Point mutations in a nanobody designed against a Rhodocyclales DUF3293 protein

The target is a DUF3293 domain-containing protein from Rhodocyclales, possibly a single domain of it. The site is mostly helical, with adjoining loops, and the binder is a nanobody (VHH) of 113 residues. All structures and binding effects described here are computed, not measured.

Target sequence: MVKTSELEVAYKATTYRVYLSGGICDLRIGQACEALRCWLETADCEQFSIITAYNPGSQPTDEAINAERQAQLECELLEGNYEPYAGQNVPDSDAWPVEESCFVPDLGPEDACALAEDYGQNAVISGGADGVPHLVWIEASEK

Starting nanobody: QVQLVESGGGLVQPGRSLRLSCAASGYDLYNFIMAWYRQAPGKQRELVASIGLSGHTRYADSVKGRFTISRDNGKNTVYLQMNSLKPEDTAVYYCNVFYLDYWGQGTQVTVSS

The predicted pose of the binder on its target:
């Protein structure tokens, strides 16, 4: 997995939309989301991650293939006893595709990176109880 | 529709080796995490090995060190090299897209003296 300044700019220029029981939360890297923080507090949840199986290596892929990979990821999360919620990574620019994602309560950054590495991803989003999402690069796993 | 065809099974004595192959049509296997599963009579199908898009592999504890999963993207084929076979490895072996419900006929592996 490869970190580049172009990828970092693109990932930070993206809204990480999460569809929770109380409504939609639109997240931005480094910014607190009060609705998310409240949801996490009510759920007694101390950490979360956002991961996707779309477009491995940040290479656009056919939608049907992406959807099937996303289904792989969703099944794997359920087998691991997680409760994934639907989400979308919505870039600011039309130069990057919209990607379906999973918002996963209780999934920490190390486990999120391990899961996402199998799907060829460069990074995940993780955060704590304060509701602030952070970019976490998989390249730190020496792959 | 996707078709996955397993081959390479057979009857072998304990301690011997077999190499299973999984070929696909209508589907580019390199796009997905691929896995081998097995099912012994009267038992549930279990995951044996998987291989991710980056080539990272995972194995069931019962086969670690003896089995190796690999893929050849040029041939659109996934392999399972099975060494040091034991009677408890007897099962029908299936390849599949990880966690998706496409099952072929499988290939029978029988380890018996």
């Amino acid at each position: 997995m490869v970190k580049t300044s172009e990828l970092e700019v693109a990932y930070k220029a993206t809204t990480y939309r999460v569809y929770l029981s109380g409504g939609i939360c639109d997240l931005r890297i480094g910014q607190a989301c009060e609705a998310l923080r409240c949801w996490l507090e009510t759920a007694d949840c101390e950490q979360f991650s956002i991961i996707t199986a779309y477009n491995p290596g940040s290479q656009p892929t056919d939608e049907a293939i992406n959807a099937e990979r996303q289904a792989q990821l969703e099944c794997e999360l359920l087998e691991g006893n997680y409760e994934p919620y639907a989400g979308q990574n919505v870039p600011d620019s039309d130069a990057w595709p919209v990607e379906e994602s999973c918002f996963v309560p209780d999934l920490g950054p190390e486990d999120a990176c391990a899961l996402a590495e199998d799907y060829g991803q460069n990074a995940v989003i993780s955060g704590g109880a304060d509701g602030v999402p952070h970019l976490v690069w998989i390249e730190a796993s020496e792959k | 529709q996707v078709q996955l065809v397993e081959s390479g099974g057979g009857l072998v004595q304990p301690g011997r080796s077999l190499r299973l192959s999984c070929a696909a049509s209508g589907y580019d296997l390199y796009n997905f995490i691929m896995a081998w599963y097995r099912q012994a009579p009267g038992k549930q199908r279990e995951l044996v090995a998987s291989i991710g898009l980056s080539g990272h592999t995972r194995y069931a504890d019962s086969v670690k060190g003896r089995f190796t999963i690999s893929r050849d993207n040029g041939k659109n084929t996934v392999y399972l090299q099975m060494n040091s076979l034991k009677p408890e490895d007897t099962a029908v072996y299936y390849c599949n897209v990880f966690y998706l419900d496409y099952w072929g006929q499988g290939t029978q592996v029988t380890v018996s003296s």

Numbering is sequential along each chain and follows no antibody scheme. In the starting model, the nanobody's CDR1 loop lies against target Ile65, Glu68, Arg69 and Gln72, CDR2 reaches Pro56, Glu76, Asp118 and Tyr119, and CDR3 follows the helix from Glu68 to Glu79. Each trial mutates the template, meaning the best nanobody so far, and is judged against it.

Trial 1 tests Ile33Ala in CDR1. Ile33 rests against target Asp118 and Tyr119, and its backbone hydrogen-bonds to Gln72. The mutation is predicted to weaken binding. No reliable pose emerges, but since alanine retains the backbone groups, lost side-chain packing is the likelier cause.

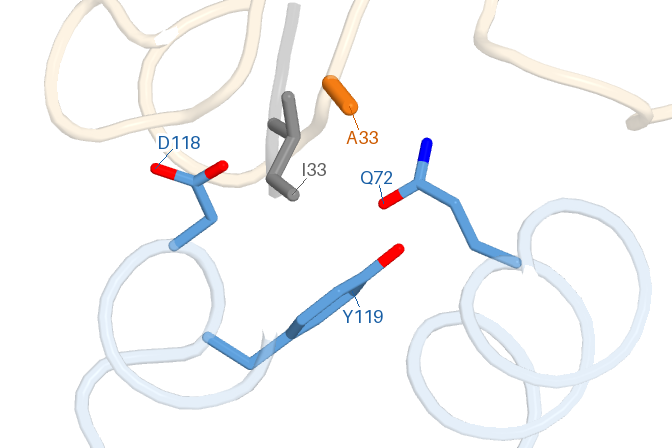
Ile33Ala is shown with the old side chain in gray, the new one in orange, and target Gln72, Asp118 and Tyr119 in blue. Only one of the repeated predictions is pictured each time, with dashes for its possible hydrogen bonds; the text goes by what most predictions agree on, which may be fewer bonds.

Trial 2, Ile33His, puts an imidazole ring where isoleucine meets target Asp118 and Tyr119. This is expected to hurt. The variant cannot be placed with confidence; a flat, polar ring may fit this spot less well than isoleucine.

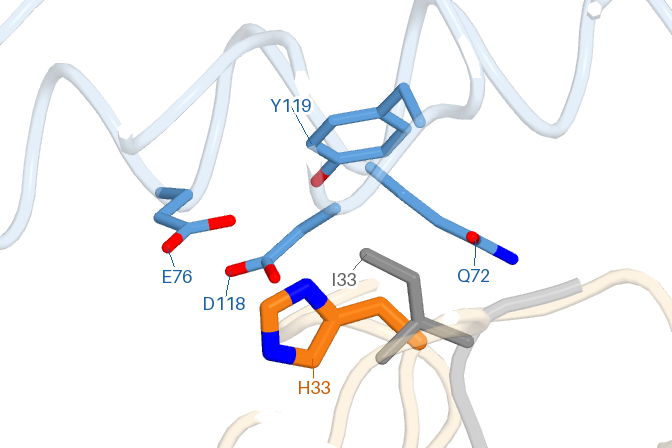
Ile33His is shown with target Gln72, Glu76, Asp118 and Tyr119.

In trial 3, Tyr99Ala removes a CDR3 ring that lies across target Cys75, Glu76 and Glu79. The change is expected to reduce affinity. The resulting pose is uncertain, though a methyl group presumably cannot cover the helix surface that tyrosine does.

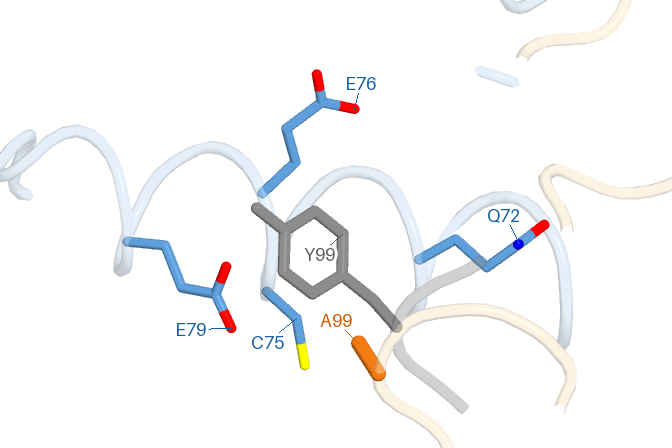
Tyr99Ala appears beside target Gln72, Cys75, Glu76 and Glu79.

Trial 4, Ile33Arg, replaces the isoleucine against target Asp118 and Tyr119 with a long, positive side chain. The variant is inferior by the score. It has no dependable pose to explain this, but a nearby acid is apparently not enough to favor arginine in this template.

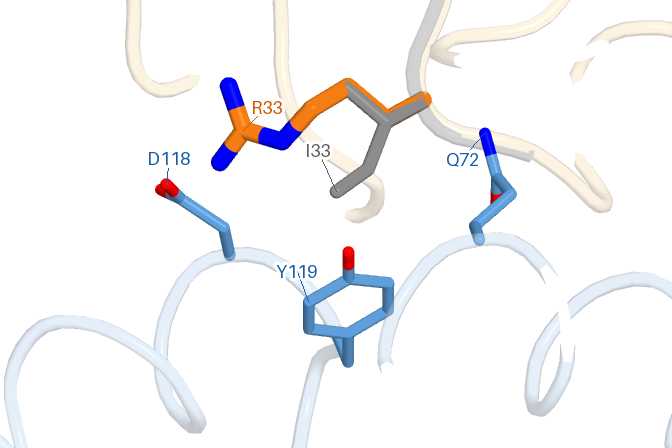
Ile33Arg is laid onto the template's pose, with target Gln72, Asp118 and Tyr119.

Trial 5 makes Leu100Arg in CDR3, where leucine contacts target Glu68, Ala71 and Gln72. The mutation is predicted to be damaging. Its contacts cannot be established. Leucine may suit the alanine and the aliphatic stems of its neighbors better than a charged group does.

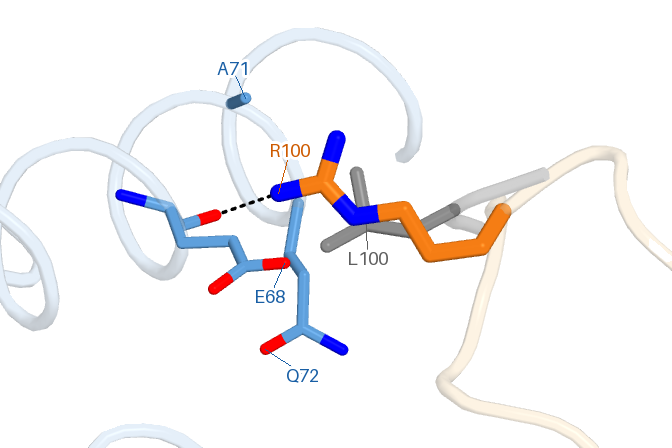
Leu100Arg is drawn with target Glu68, Ala71 and Gln72.

Trial 6 makes Ser54Arg in CDR2, where serine only grazes target Glu117. The mutation is predicted to strengthen binding and enters the template. Arg54 lies against target Gly120 and hydrogen-bonds to its backbone and to Asn122, while binder His56 gains contact with target Lys143. Arginine probably helps by carrying hydrogen-bond donors to a loop beyond serine's reach.

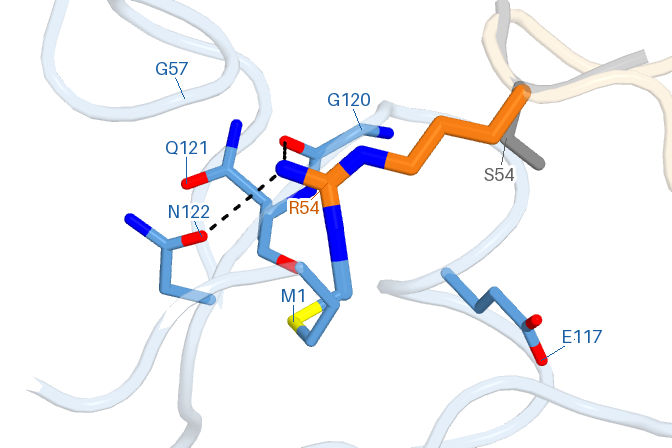
Ser54Arg is shown among target residues including Glu117, Gly120, Gln121 and Asn122.

Trial 7 applies Ile33Arg to the template carrying Arg54, in which Ile33 still touches target Gln72, Asp118 and Tyr119. It is expected to hurt greatly. The complex is too uncertain to show why, but Arg54 alone evidently does not make this arginine favorable.

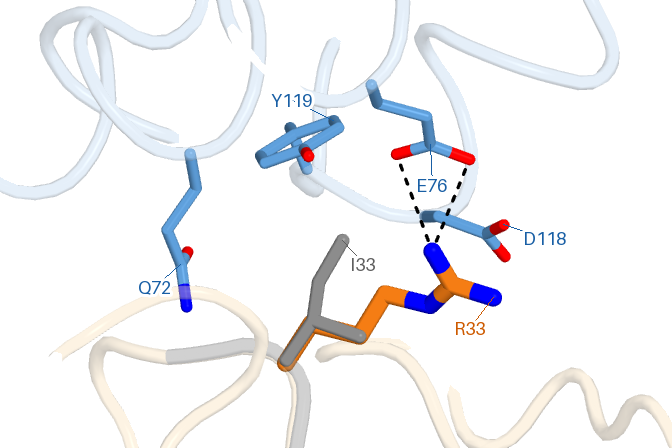
Ile33Arg appears with target Gln72, Glu76, Asp118 and Tyr119.

In trial 8, Tyr99Gly deletes the side chain covering target Cys75, Glu76 and Glu79. Binding is predicted to weaken sharply. No trustworthy pose is found. As with alanine, loss of the ring is a plausible cause, and glycine may also loosen CDR3.

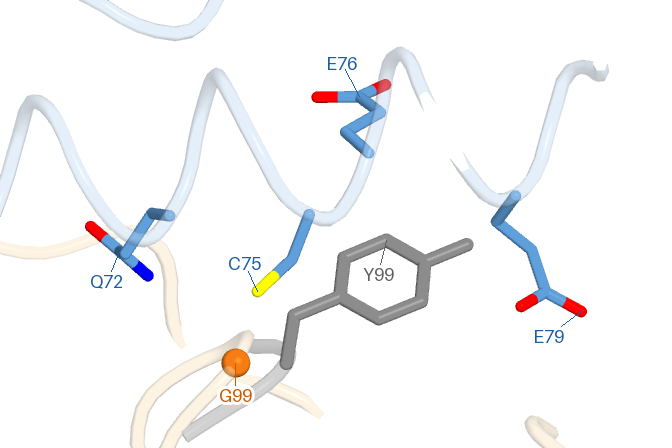
Tyr99Gly is superimposed on the template's pose, with target Gln72, Cys75, Glu76 and Glu79.

Trial 9 tests Leu53Asn in CDR2. Leu53 nestles against target Pro56 and Tyr119 and shares a main-chain hydrogen bond with Asp118. The mutation is predicted to be highly damaging. The binding mode is unresolved, but a polar amide is likely a poor substitute for leucine against proline and tyrosine rings.

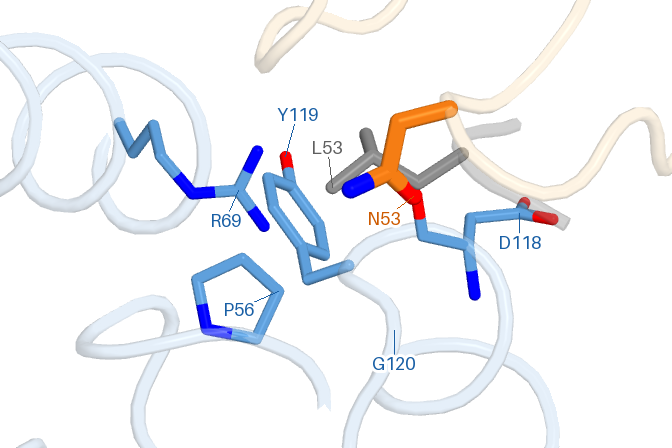
Leu53Asn is drawn with target Pro56, Arg69, Asp118, Tyr119 and Gly120.

Trial 10, Asn31Ile, alters a CDR1 residue that touches target Ile65 and hydrogen-bonds through its backbone to Arg69. The variant is far inferior by the score. It yields no convincing pose; one possibility is that branching close to the backbone disfavors the loop shape that asparagine allows.

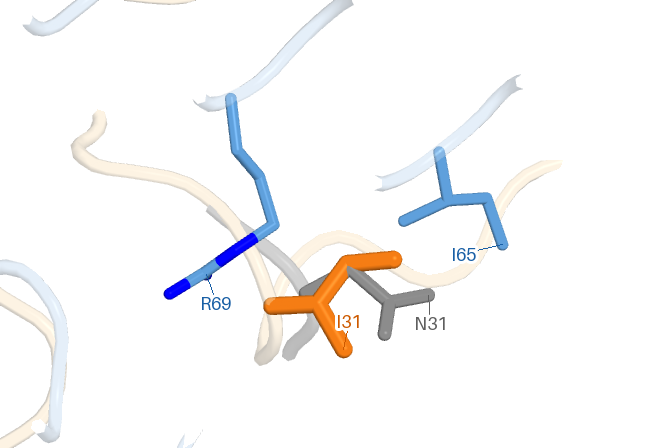
Asn31Ile is shown beside target Ile65 and Arg69.

Trial 11 makes His56Arg in CDR2, where the template's histidine leans on target Lys143. This is expected to enhance affinity, and Arg56 joins Arg54 in the template. The new side chain forms a salt bridge with target Asp118 and a hydrogen bond to the backbone of Ala114, a bond that binder Arg58 gives up. Longer and more consistently charged than histidine, arginine seems better matched to this acidic helix.

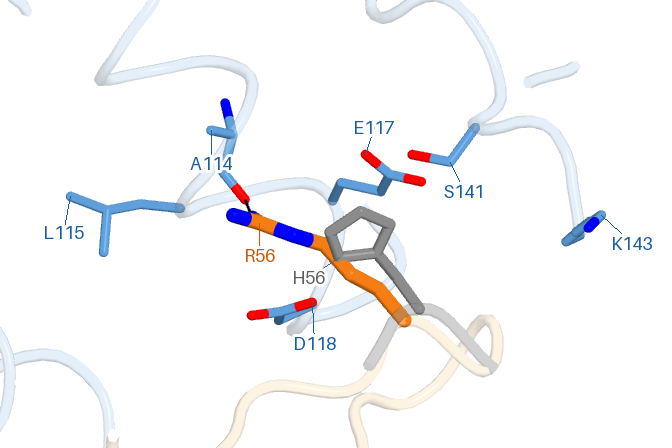
His56Arg is shown among target residues including Ala114, Glu117, Asp118 and Lys143.

In trial 12, Asn31Tyr replaces the asparagine next to target Ile65 and Arg69 with an aromatic residue. It is expected to reduce affinity substantially. Tyr31 keeps the old contacts and adds target Thr61, while binder Arg54 picks up target Glu117. These gains do not explain the result.

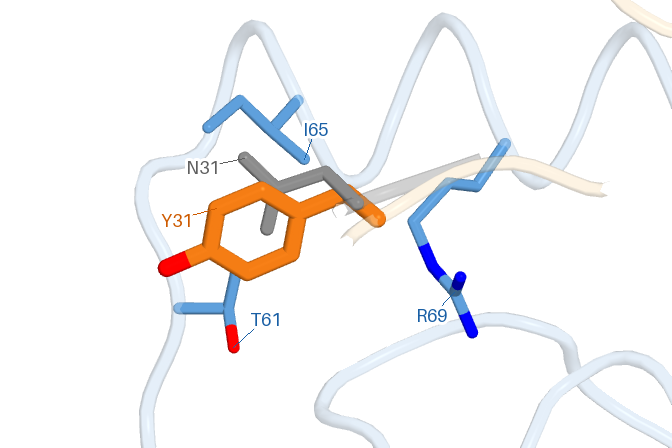
Asn31Tyr appears with target Thr61, Ile65 and Arg69.

Trial 13, Ile33Phe, enlarges the hydrophobic side chain against target Asp118 and Tyr119. Binding is predicted to weaken. Phe33 keeps isoleucine's contacts, but binder Arg54 loses its hydrogen bonds to target Gly120 and Asn122 while coming to touch Met1 and Glu117, and binder Arg58 loses its salt bridge to target Glu76. The rigid ring may shift neighboring CDR2 away from these polar partners.

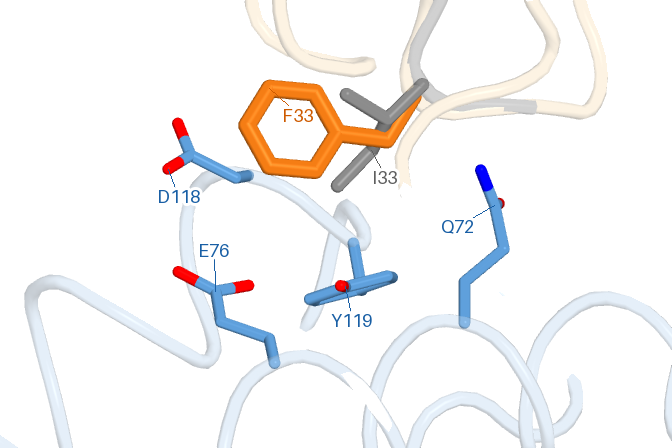
Ile33Phe is drawn with target Gln72, Glu76, Asp118 and Tyr119.

Trial 14 applies Ile33Arg to the template carrying Arg54 and Arg56, where Ile33 contacts target Gln72, Asp118 and Tyr119. The mutation is predicted to be advantageous and is carried forward. Arg33 preserves those contacts and adds salt bridges to target Glu76 and Asp118. Binder Arg56 gains a salt bridge to target Glu117, although binder Val97 and Phe98 lose packing against target Gln72 and Glu76, respectively. Charge pairing probably supplies the benefit. This variant differs from that of trial 7 only by His56Arg, which suggests that Arg56 steadies a pose in which Arg33 can reach the acids.

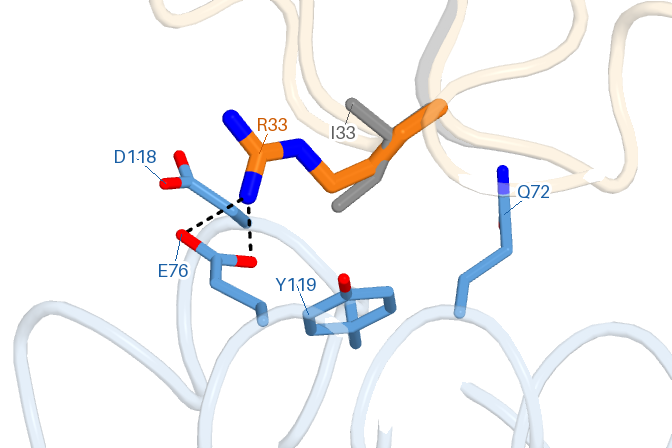
Ile33Arg is shown beside target Gln72, Glu76, Asp118 and Tyr119.

Trial 15 tests Asn31Tyr in the updated template, where Asn31 still meets target Ile65 and Arg69. The change is expected to hurt considerably. Tyr31 again adds target Thr61, but binder Tyr27 and Phe32 lose packing against target Glu68 and Gln72, respectively, and Arg56 loses its salt bridge to target Glu117. Together with the earlier trials here, this suggests that the position accommodates bulkier, more hydrophobic residues poorly.

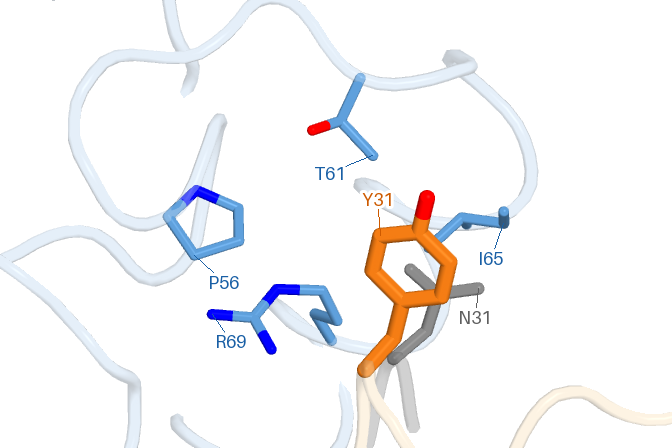
Asn31Tyr is drawn with target Pro56, Thr61, Ile65 and Arg69.

In trial 16, Leu53Tyr puts a phenol ring where leucine meets target Pro56 and Tyr119. The mutation is predicted to weaken binding markedly. Tyr53 retains that packing and the main-chain bond to target Asp118, and also reaches Gly120. The contacts offer no explanation, though the ring may be too large to sit comfortably.

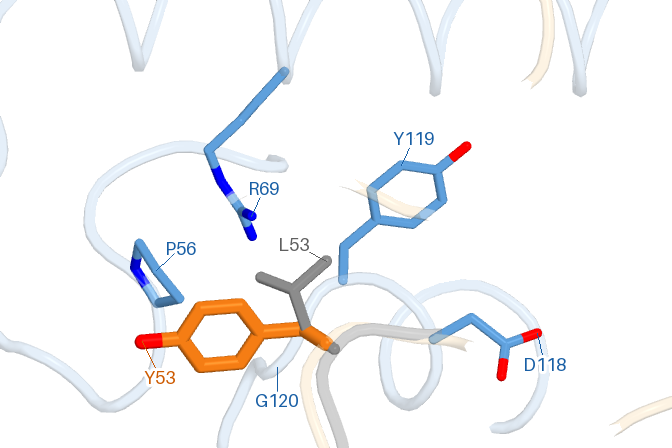
Leu53Tyr appears with target Pro56, Arg69, Asp118, Tyr119 and Gly120.

Trial 17, Leu53Val, shortens the aliphatic side chain against target Pro56 and Tyr119. By the score, the variant is inferior. Val53 keeps leucine's partners, but contacts shift elsewhere. Binder Arg58 takes over from Arg56 the hydrogen bond to target Ala114 and settles against Asp118, and binder Phe98 regains target Glu76, while binder Leu100 and Tyr102 lose packing against target Glu68. The shorter residue may tilt the nanobody at some cost to CDR3.

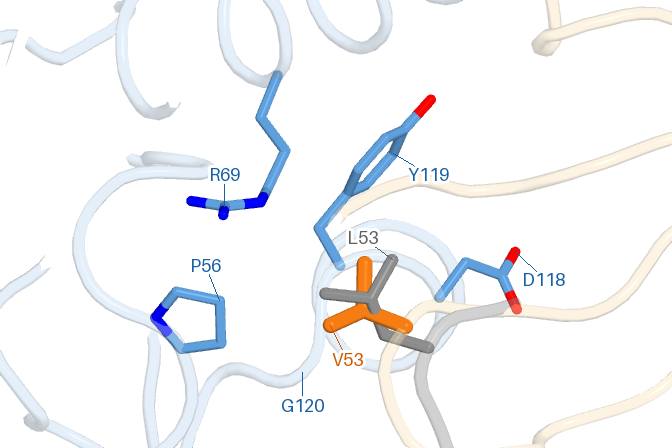
Leu53Val is shown with target Pro56, Arg69, Asp118, Tyr119 and Gly120.

Trial 18 makes Tyr102Ala in CDR3, where the template's tyrosine lies against target Glu68 and hydrogen-bonds to it. The mutation is expected to reduce affinity greatly. Ala102 makes no lasting contact, and binder Leu100 loses its packing against target Glu68 and Gln72, although binder Val97 and Phe98 regain theirs against target Gln72 and Glu76. The tyrosine probably both holds Glu68 and helps position Leu100.

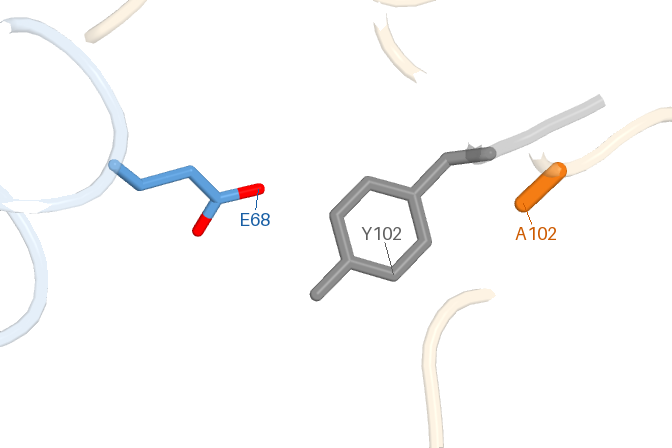
Tyr102Ala is drawn beside target Glu68.

The best design overall is Ile33Arg/Ser54Arg/His56Arg, from trial 14. It is far superior to the starting nanobody by the score, and its interface is predicted with moderate confidence.

Final nanobody: QVQLVESGGGLVQPGRSLRLSCAASGYDLYNFRMAWYRQAPGKQRELVASIGLRGRTRYADSVKGRFTISRDNGKNTVYLQMNSLKPEDTAVYYCNVFYLDYWGQGTQVTVSS

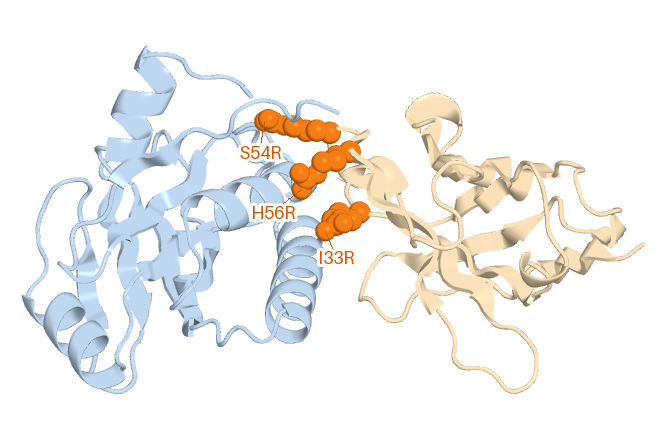
The final complex is shown with the target in pale blue, the nanobody in pale orange, and the Ile33Arg/Ser54Arg/His56Arg side chains as orange spheres.

The predictions favor a binder that meets the target's acidic patch and the adjoining loop with long, positive side chains. In the final model, binder Arg33 pairs with target Glu76 and Asp118, Arg56 with Glu117 and Asp118, and the original Arg58 with Asp118, while Arg54 hydrogen-bonds to the target loop from Gly120 to Asn122. Context matters, since arginine at 33 is favored only in the template that already has Arg54 and Arg56. Otherwise isoleucine is preferred there, and alanine, histidine and phenylalanine are each disfavored where tried.

Elsewhere the predictions favor keeping the existing fit: a compact asparagine at binder position 31 beside target Ile65, leucine at 53 against Pro56 and Tyr119, and tyrosine at 99, leucine at 100 and tyrosine at 102 along the target helix from Glu68 to Glu79. Binder Tyr27, Phe32 and Phe98 also contact the target but, like Arg58, are untested. The models argue against removing either CDR3 tyrosine ring, placing arginine at 100, putting isoleucine or tyrosine at 31, or making residue 53 polar, shorter or aromatic, even when a larger residue appears to touch more of the target.